Mutations in a minibinder against an Amycolatopsis monooxygenase

The site on this monooxygenase, from an unclassified Amycolatopsis, poses a mixed chemical problem. A strand edge and a loop offer backbone groups for hydrogen bonding, while hydrophobic side chains lie among charged ones. A binder has to cover the greasy parts without stranding the polar ones.

Target sequence, possibly one domain of the enzyme: MAQATWFDRPLSQAEADAARFGGRERIRPAVRGLDGVGGFYVLTAEDRSSLILGFTESIEAMEAVQKTIMATELLPGEDPALLPGPDRIDVHRVLHTSLPSLGLVGERR

Starting minibinder, 66 residues: SNTYRPPKKSAHVSYVMARRNKRFLKEEPDADPEAIKQAKAELKDAEKNIKEFEKGYKELLDQVRN

The structures here are computed, and every reported effect on binding comes from calculation rather than experiment.

The binder's N-terminal loop runs along the target strand at I89 to V91. Its first helix faces the target loop around L74, and its second covers both the strand and the target helix that carries Q66 and M70. Each variant is made from the parent, meaning the best design so far, and is compared with it.

In simulations of the complex, the P7V variant is predicted to bind about as favorably as the parent. Neither proline nor valine at this position in the binder's loop makes lasting contact with the target. Elsewhere, binder K9 gains contact with target D87, while binder V13 loses some contacts and binder R20 loses its salt bridge to target E73. The parent stays.

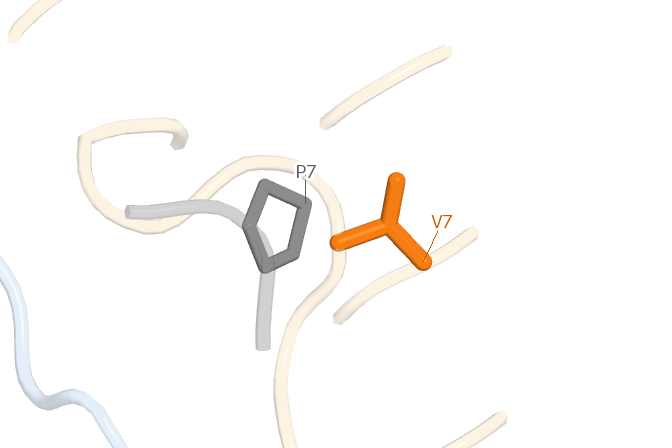
P7V, with no target residue near enough to draw; in the close-ups the old side chain is gray, the new one orange and target residues blue. Throughout, dashed lines are the polar contacts of just the one model drawn; a bond that most other predictions lack is treated as absent in the text.

Variant Y57A gives a large predicted loss of affinity. In the parent, this tyrosine on the second helix hydrogen bonds to target Q3 and lies against target Q66. Alanine can supply neither the hydroxyl nor the broad ring, and the variant has no reliable pose. Since this is a single mutation, Y57 looks like an anchor, and it is retained.

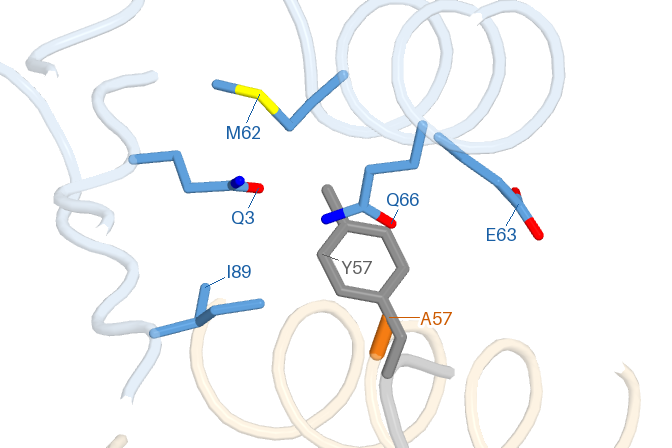
Y57A beside target Q3, M62, E63, Q66 and I89.

R5K+S10N+V13I is probably a neutral change. Binder K5 only grazes target R88, where the arginine rested despite their like charges. N10 settles against target G85, and I13 meets the same target L74, P80 and L83 as valine did. The new contacts may offset the lost ones, which again include the binder's R20 salt bridge. None of these mutations is kept.

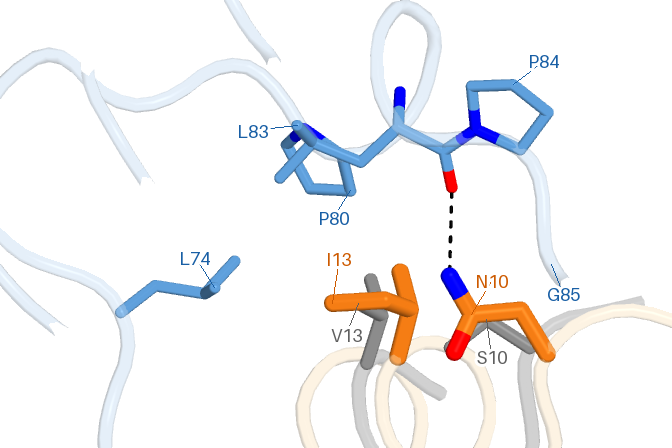
V13I and S10N near target L74, P80, L83, P84 and G85.

Carrying V13G, the binder is expected to hold the target about as well as the parent does. Glycine gives up the valine's hydrophobic contacts with target L74 and L83 and barely reaches P80, and the R20 salt bridge disappears once more. Both V13 and that bridge therefore seem to contribute little, although they sit in the interface. The parent is unchanged.

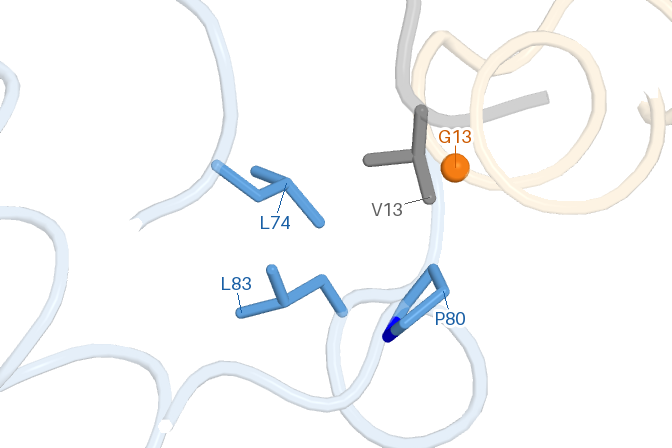
V13G facing target L74, P80 and L83.

The N2W+P6L+F53W variant is expected to be less able to bind the target. In the parent, N2 hydrogen bonds to the backbone of target V91, P6 rests on target P86, and F53 lies among target Q66, M70 and I89. Each replacement is larger, so crowding is plausible, but the pose is too uncertain to locate any clash. The variant is dropped.

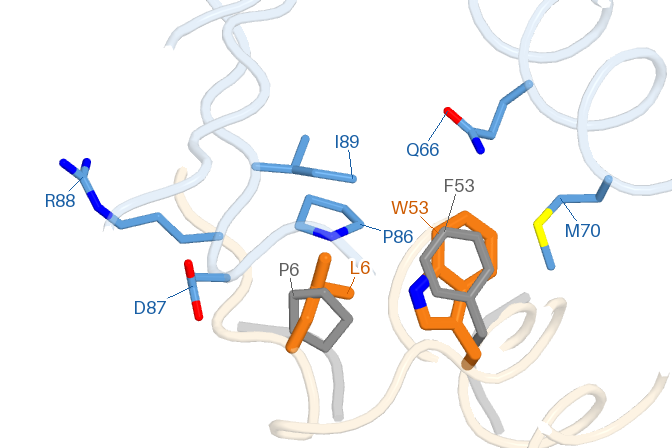
P6L and F53W with target Q66, M70, P86, D87, R88 and I89.

Simulated with the target, K8E+I50F+L60I is predicted to bind much as the parent does. Binder position 8 stays at the fringe with either charge, and F50 makes fuller contact with target M70 than isoleucine did. I60 covers target I89 and V91 just as leucine did, suggesting that this patch accepts either aliphatic shape. With no net benefit, the parent stays.

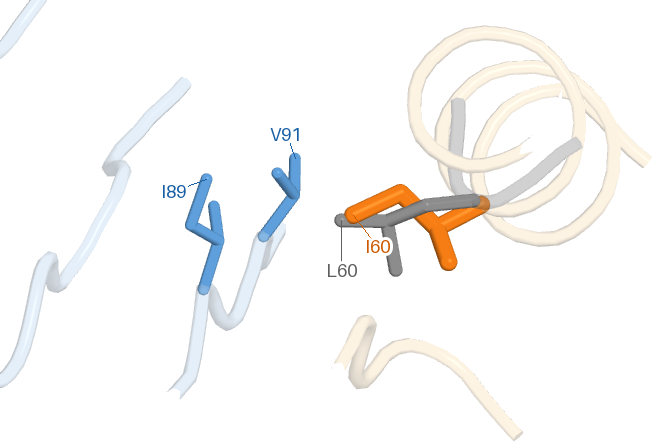
L60I against target I89 and V91.

For H12E+M17V+R20I, predicted affinity falls sharply. All of these sit on the first helix, facing the target loop. In the parent, H12 hydrogen bonds to the backbone of target M70 and T72, M17 touches L74 and P80, and R20 pairs with E73 and bonds to the L74 backbone. Glutamate near backbone carbonyls and the target's acidic E73 could be unfavorable, but no dependable pose emerges to test that idea. The set is discarded.

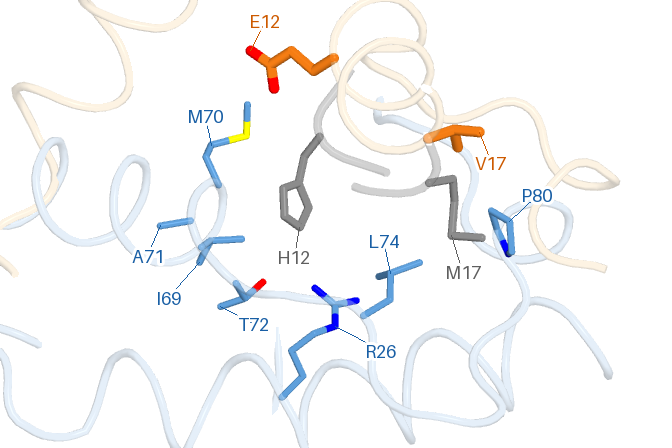
H12E and M17V, laid onto the parent's pose, near target R26, I69, M70, A71, T72, L74 and P80.

V13M+F53N+R65M probably makes a worse binder. Asparagine removes the F53 ring from target M70 and I89, and methionine cannot preserve the salt bridge from binder R65 to target E60. Position 13 has tolerated both glycine and isoleucine, so suspicion leans toward the other mutations, though the model cannot place this variant with confidence. It is not kept.

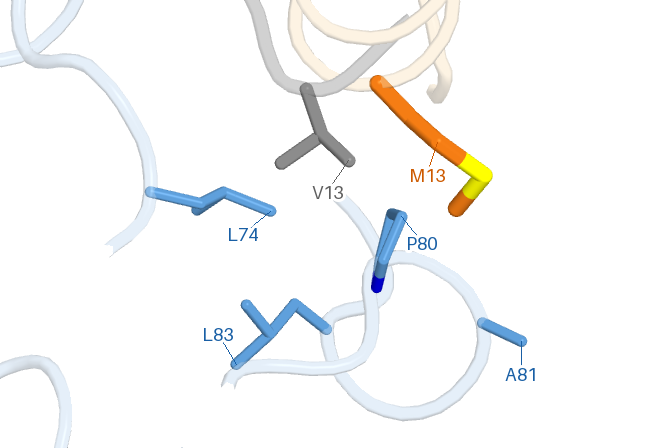
V13M near target L74, P80, A81 and L83.

With T3Q+S10N+F53Q, the binder is expected to be weaker than the parent. Binder Q3 preserves the threonine's hydrogen bond to target D90, and N10 adds one to the backbone of target L83. Q53, however, only brushes target Q66 and M70 and no longer reaches I89. Losing this hydrophobic cover is the likeliest cost, although it is not tested alone. The parent stays.

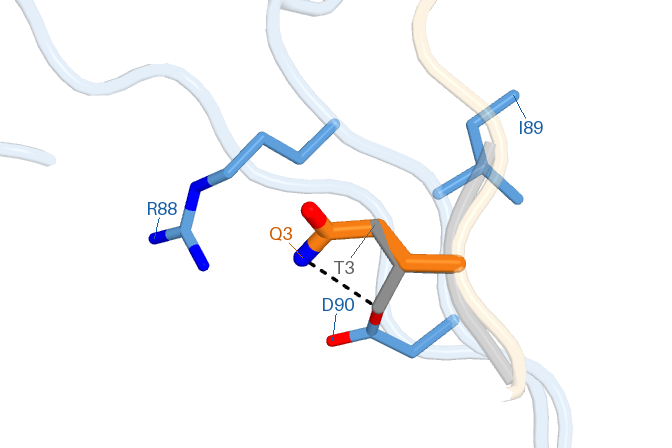
T3Q alongside target R88, I89 and D90.

V16S+L61P is predicted to leave the binder far less able to bind. Binder V16 only skims the target loop, whereas L61 nestles among target I59, E63 and V91. Proline would shorten that side chain and remove a backbone hydrogen bond donor from the second helix, probably distorting it. No trustworthy pose is found, and the pair is dropped.

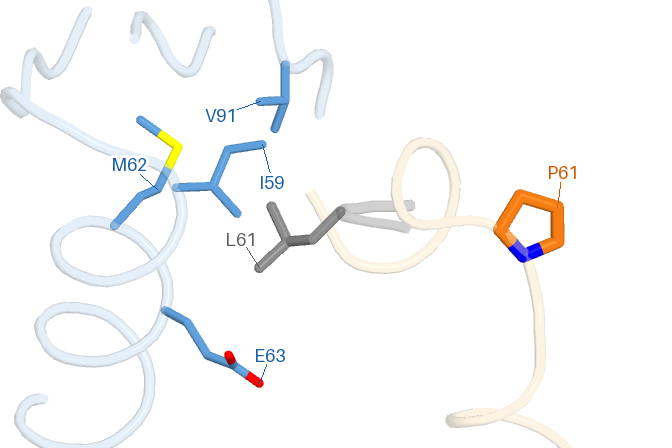
L61P, laid onto the parent's pose, beside target I59, M62, E63 and V91.

In simulation, H12L+M17W+L60W is predicted to bind less favorably than the parent. Leucine cannot make the histidine's hydrogen bonds to the target loop, and the tryptophans put bulky rings where flexible chains met target L74 and P80, and I89 and V91. The pose is uncertain, so lost bonding and poor fit cannot be told apart. Nothing carries forward.

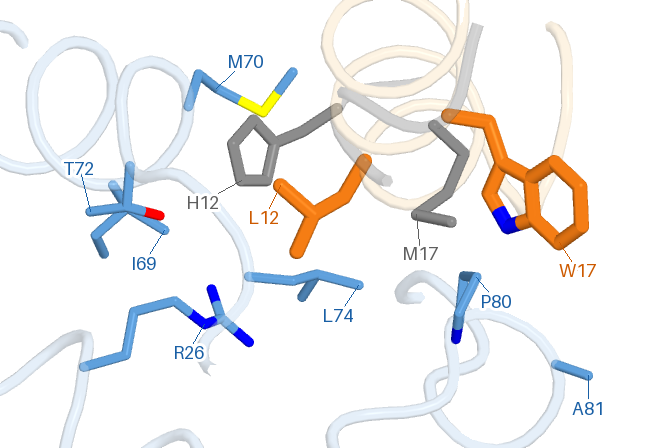
H12L and M17W with target R26, I69, M70, T72, L74, P80 and A81.

Variant N2Q+Y57E+L60R shows a steep predicted drop in affinity. It lengthens the binder's amide beside target V91, removes the Y57 ring, and puts a charge where L60 covered hydrophobic target I89 and V91. There is no credible pose to inspect, but the result agrees with the earlier cost of removing Y57. The parent is retained.

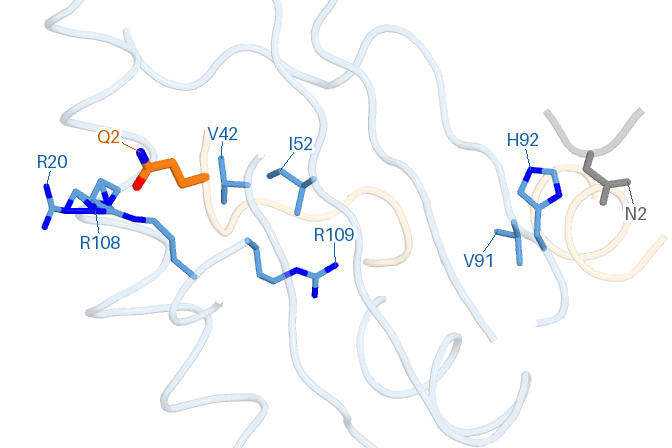
N2Q, laid onto the parent's pose, with target R20, V42, I52, V91, H92, R108 and R109.

Y4V+M17Y+L60F is probably a much worse binder. Binder Y4 pairs with target I89 through its backbone, which valine could also do in principle. Positions 17 and 60 again receive rings, which may fit poorly in place of methionine and leucine. Without a well-defined pose the cause remains open, and the variant is set aside.

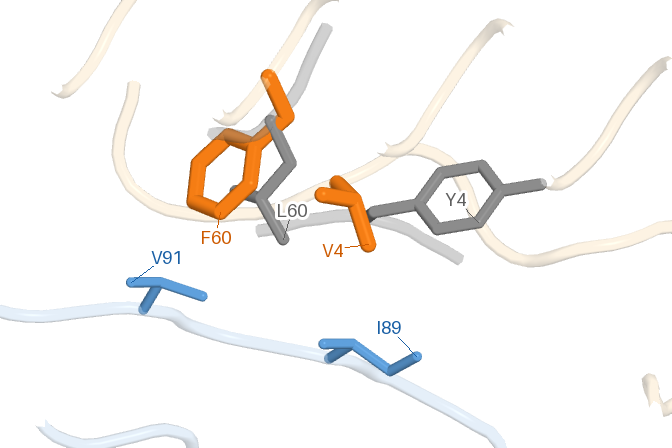
L60F and Y4V near target I89 and V91.

Carrying N21L+I50V, the binder is predicted to be much stronger than the parent. Neither new residue makes steady contact with the target; before, N21 on the first helix made none and I50 on the second only grazed target M70. Elsewhere, binder P6 gains target D87, A11 gains M70, and H12 shifts its hydrogen bonding toward T72. These small changes do not explain so large a gain, and an effect on the binder's own fold is only a guess. This variant becomes the parent.

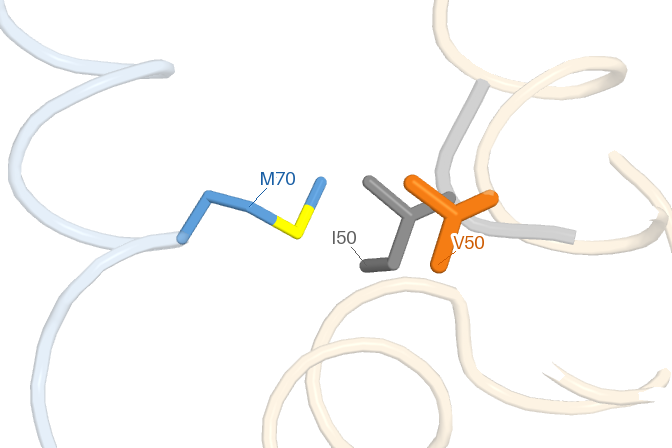
I50V near target M70.

The H12F variant is expected to bind the target better. Histidine touched target M70 and hydrogen bonded to T72. Phenylalanine gives up that bonding but reaches target R26, L74 and L83 as well as M70, while binder R19 gains a hydrogen bond to the M70 backbone. This single mutation suggests that the pocket rewards a larger, more hydrophobic ring. The earlier variant with leucine here fared worse, so shape may matter, though it carried other mutations. H12F joins the parent.

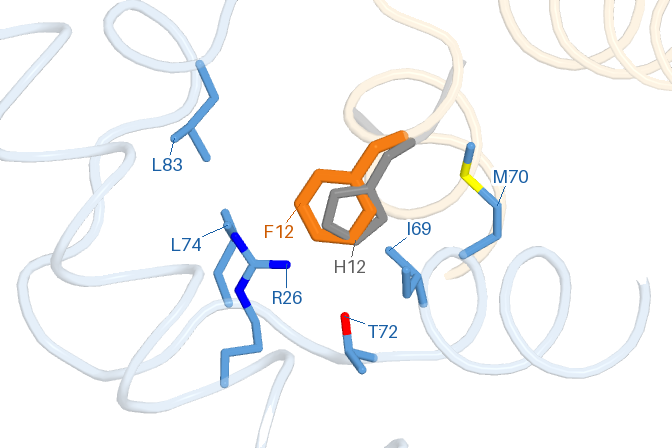
H12F among target R26, I69, M70, T72, L74 and L83.

In the modelled complex, T3M+R19I is predicted to bind less favorably than the parent. Methionine stays against target R88 but loses the threonine's hydrogen bond to D90. Binder R19 bonded to the backbone of target M70 and T72 and formed a salt bridge with E73, whereas isoleucine makes no lasting contact. Either polar loss could be responsible, and some new hydrophobic contact elsewhere apparently fails to compensate. Both mutations are dropped.

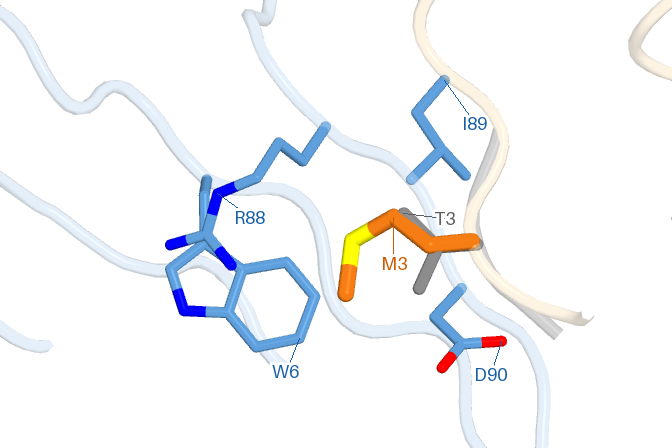
T3M beside target W6, R88, I89 and D90.

Variant Y4F+F12Y+V50I brings a predicted gain in affinity. Binder F4 keeps the backbone pairing with target I89 and now also leans on that residue. Y12 retains the ring's contacts, extends them to target I69 and T72, and adds hydrogen bonds to R26, T72 and the backbone of T72 and L74. I50, the starting residue restored, has no steady contact. A ring with a polar tip suits a greasy pocket with a polar rim, making Y12 an attractive explanation, but no variant isolates it. The whole set is carried forward.

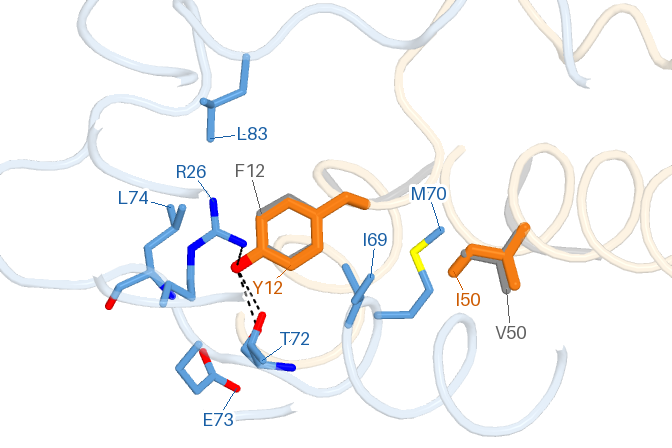
F12Y and V50I, with target R26, I69, M70, T72, E73, L74 and L83.

R5Y is probably neutral for binding. Tyrosine lies against target R88 as the arginine did, without the like charge. Binder P6 gains contact with R88 and L60 loses target D90. Any repulsion here seems to cost little, perhaps because the position is near the edge of the interface. The parent stays.

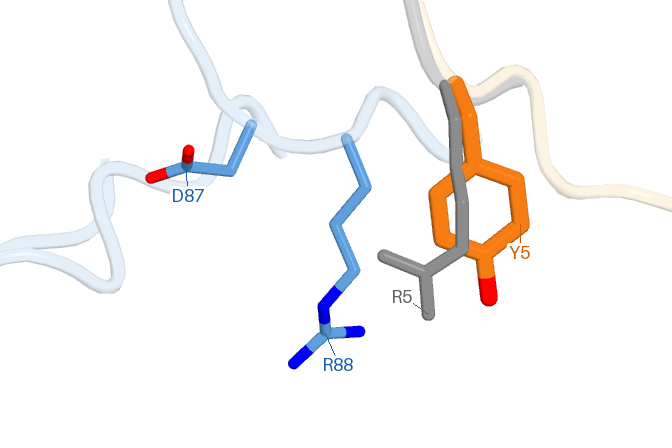
R5Y next to target D87 and R88.

The best design overall is the starting binder with Y4F+H12Y+N21L. It is predicted to bind far better than the start, and its interface is modelled with confidence.

Final sequence: SNTFRPPKKSAYVSYVMARRLKRFLKEEPDADPEAIKQAKAELKDAEKNIKEFEKGYKELLDQVRN

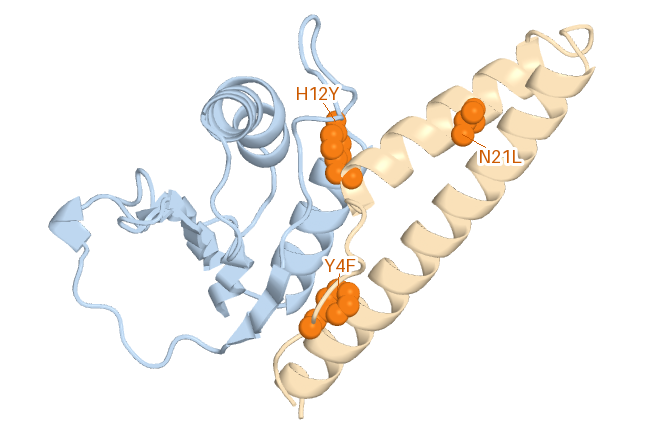
The final complex, with the target pale blue, the binder pale orange and side chains that differ from the start as orange spheres.

For this target, the predictions most clearly favor aromatic residues at binder positions 12 and 57. Position 12 suits a ring that fills the pocket between target R26, M70, L74 and L83, and tyrosine can also bond to its polar rim. Position 57 favors tyrosine against target Q3 and Q66. On evidence from combined mutations, the predictions also favor F53 over target M70 and I89, leucine or isoleucine at 60, and leucine at 61 in an unbroken helix. The binder's loop should keep its backbone pairing with target I89 at position 4, with a hydrogen bonding side chain at 3 for target D90, and R19 is worth keeping for target E73 and the nearby backbone. L21 belongs to the best design, though its role is unexplained.

Binder positions 5, 7 and 13 appear tolerant. The predictions disfavor removing the Y57 ring and, less certainly, polar residues or tryptophan at 53, rings or charge at 60, proline at 61, glutamate or leucine at 12, and nonpolar replacements at 3 and 19.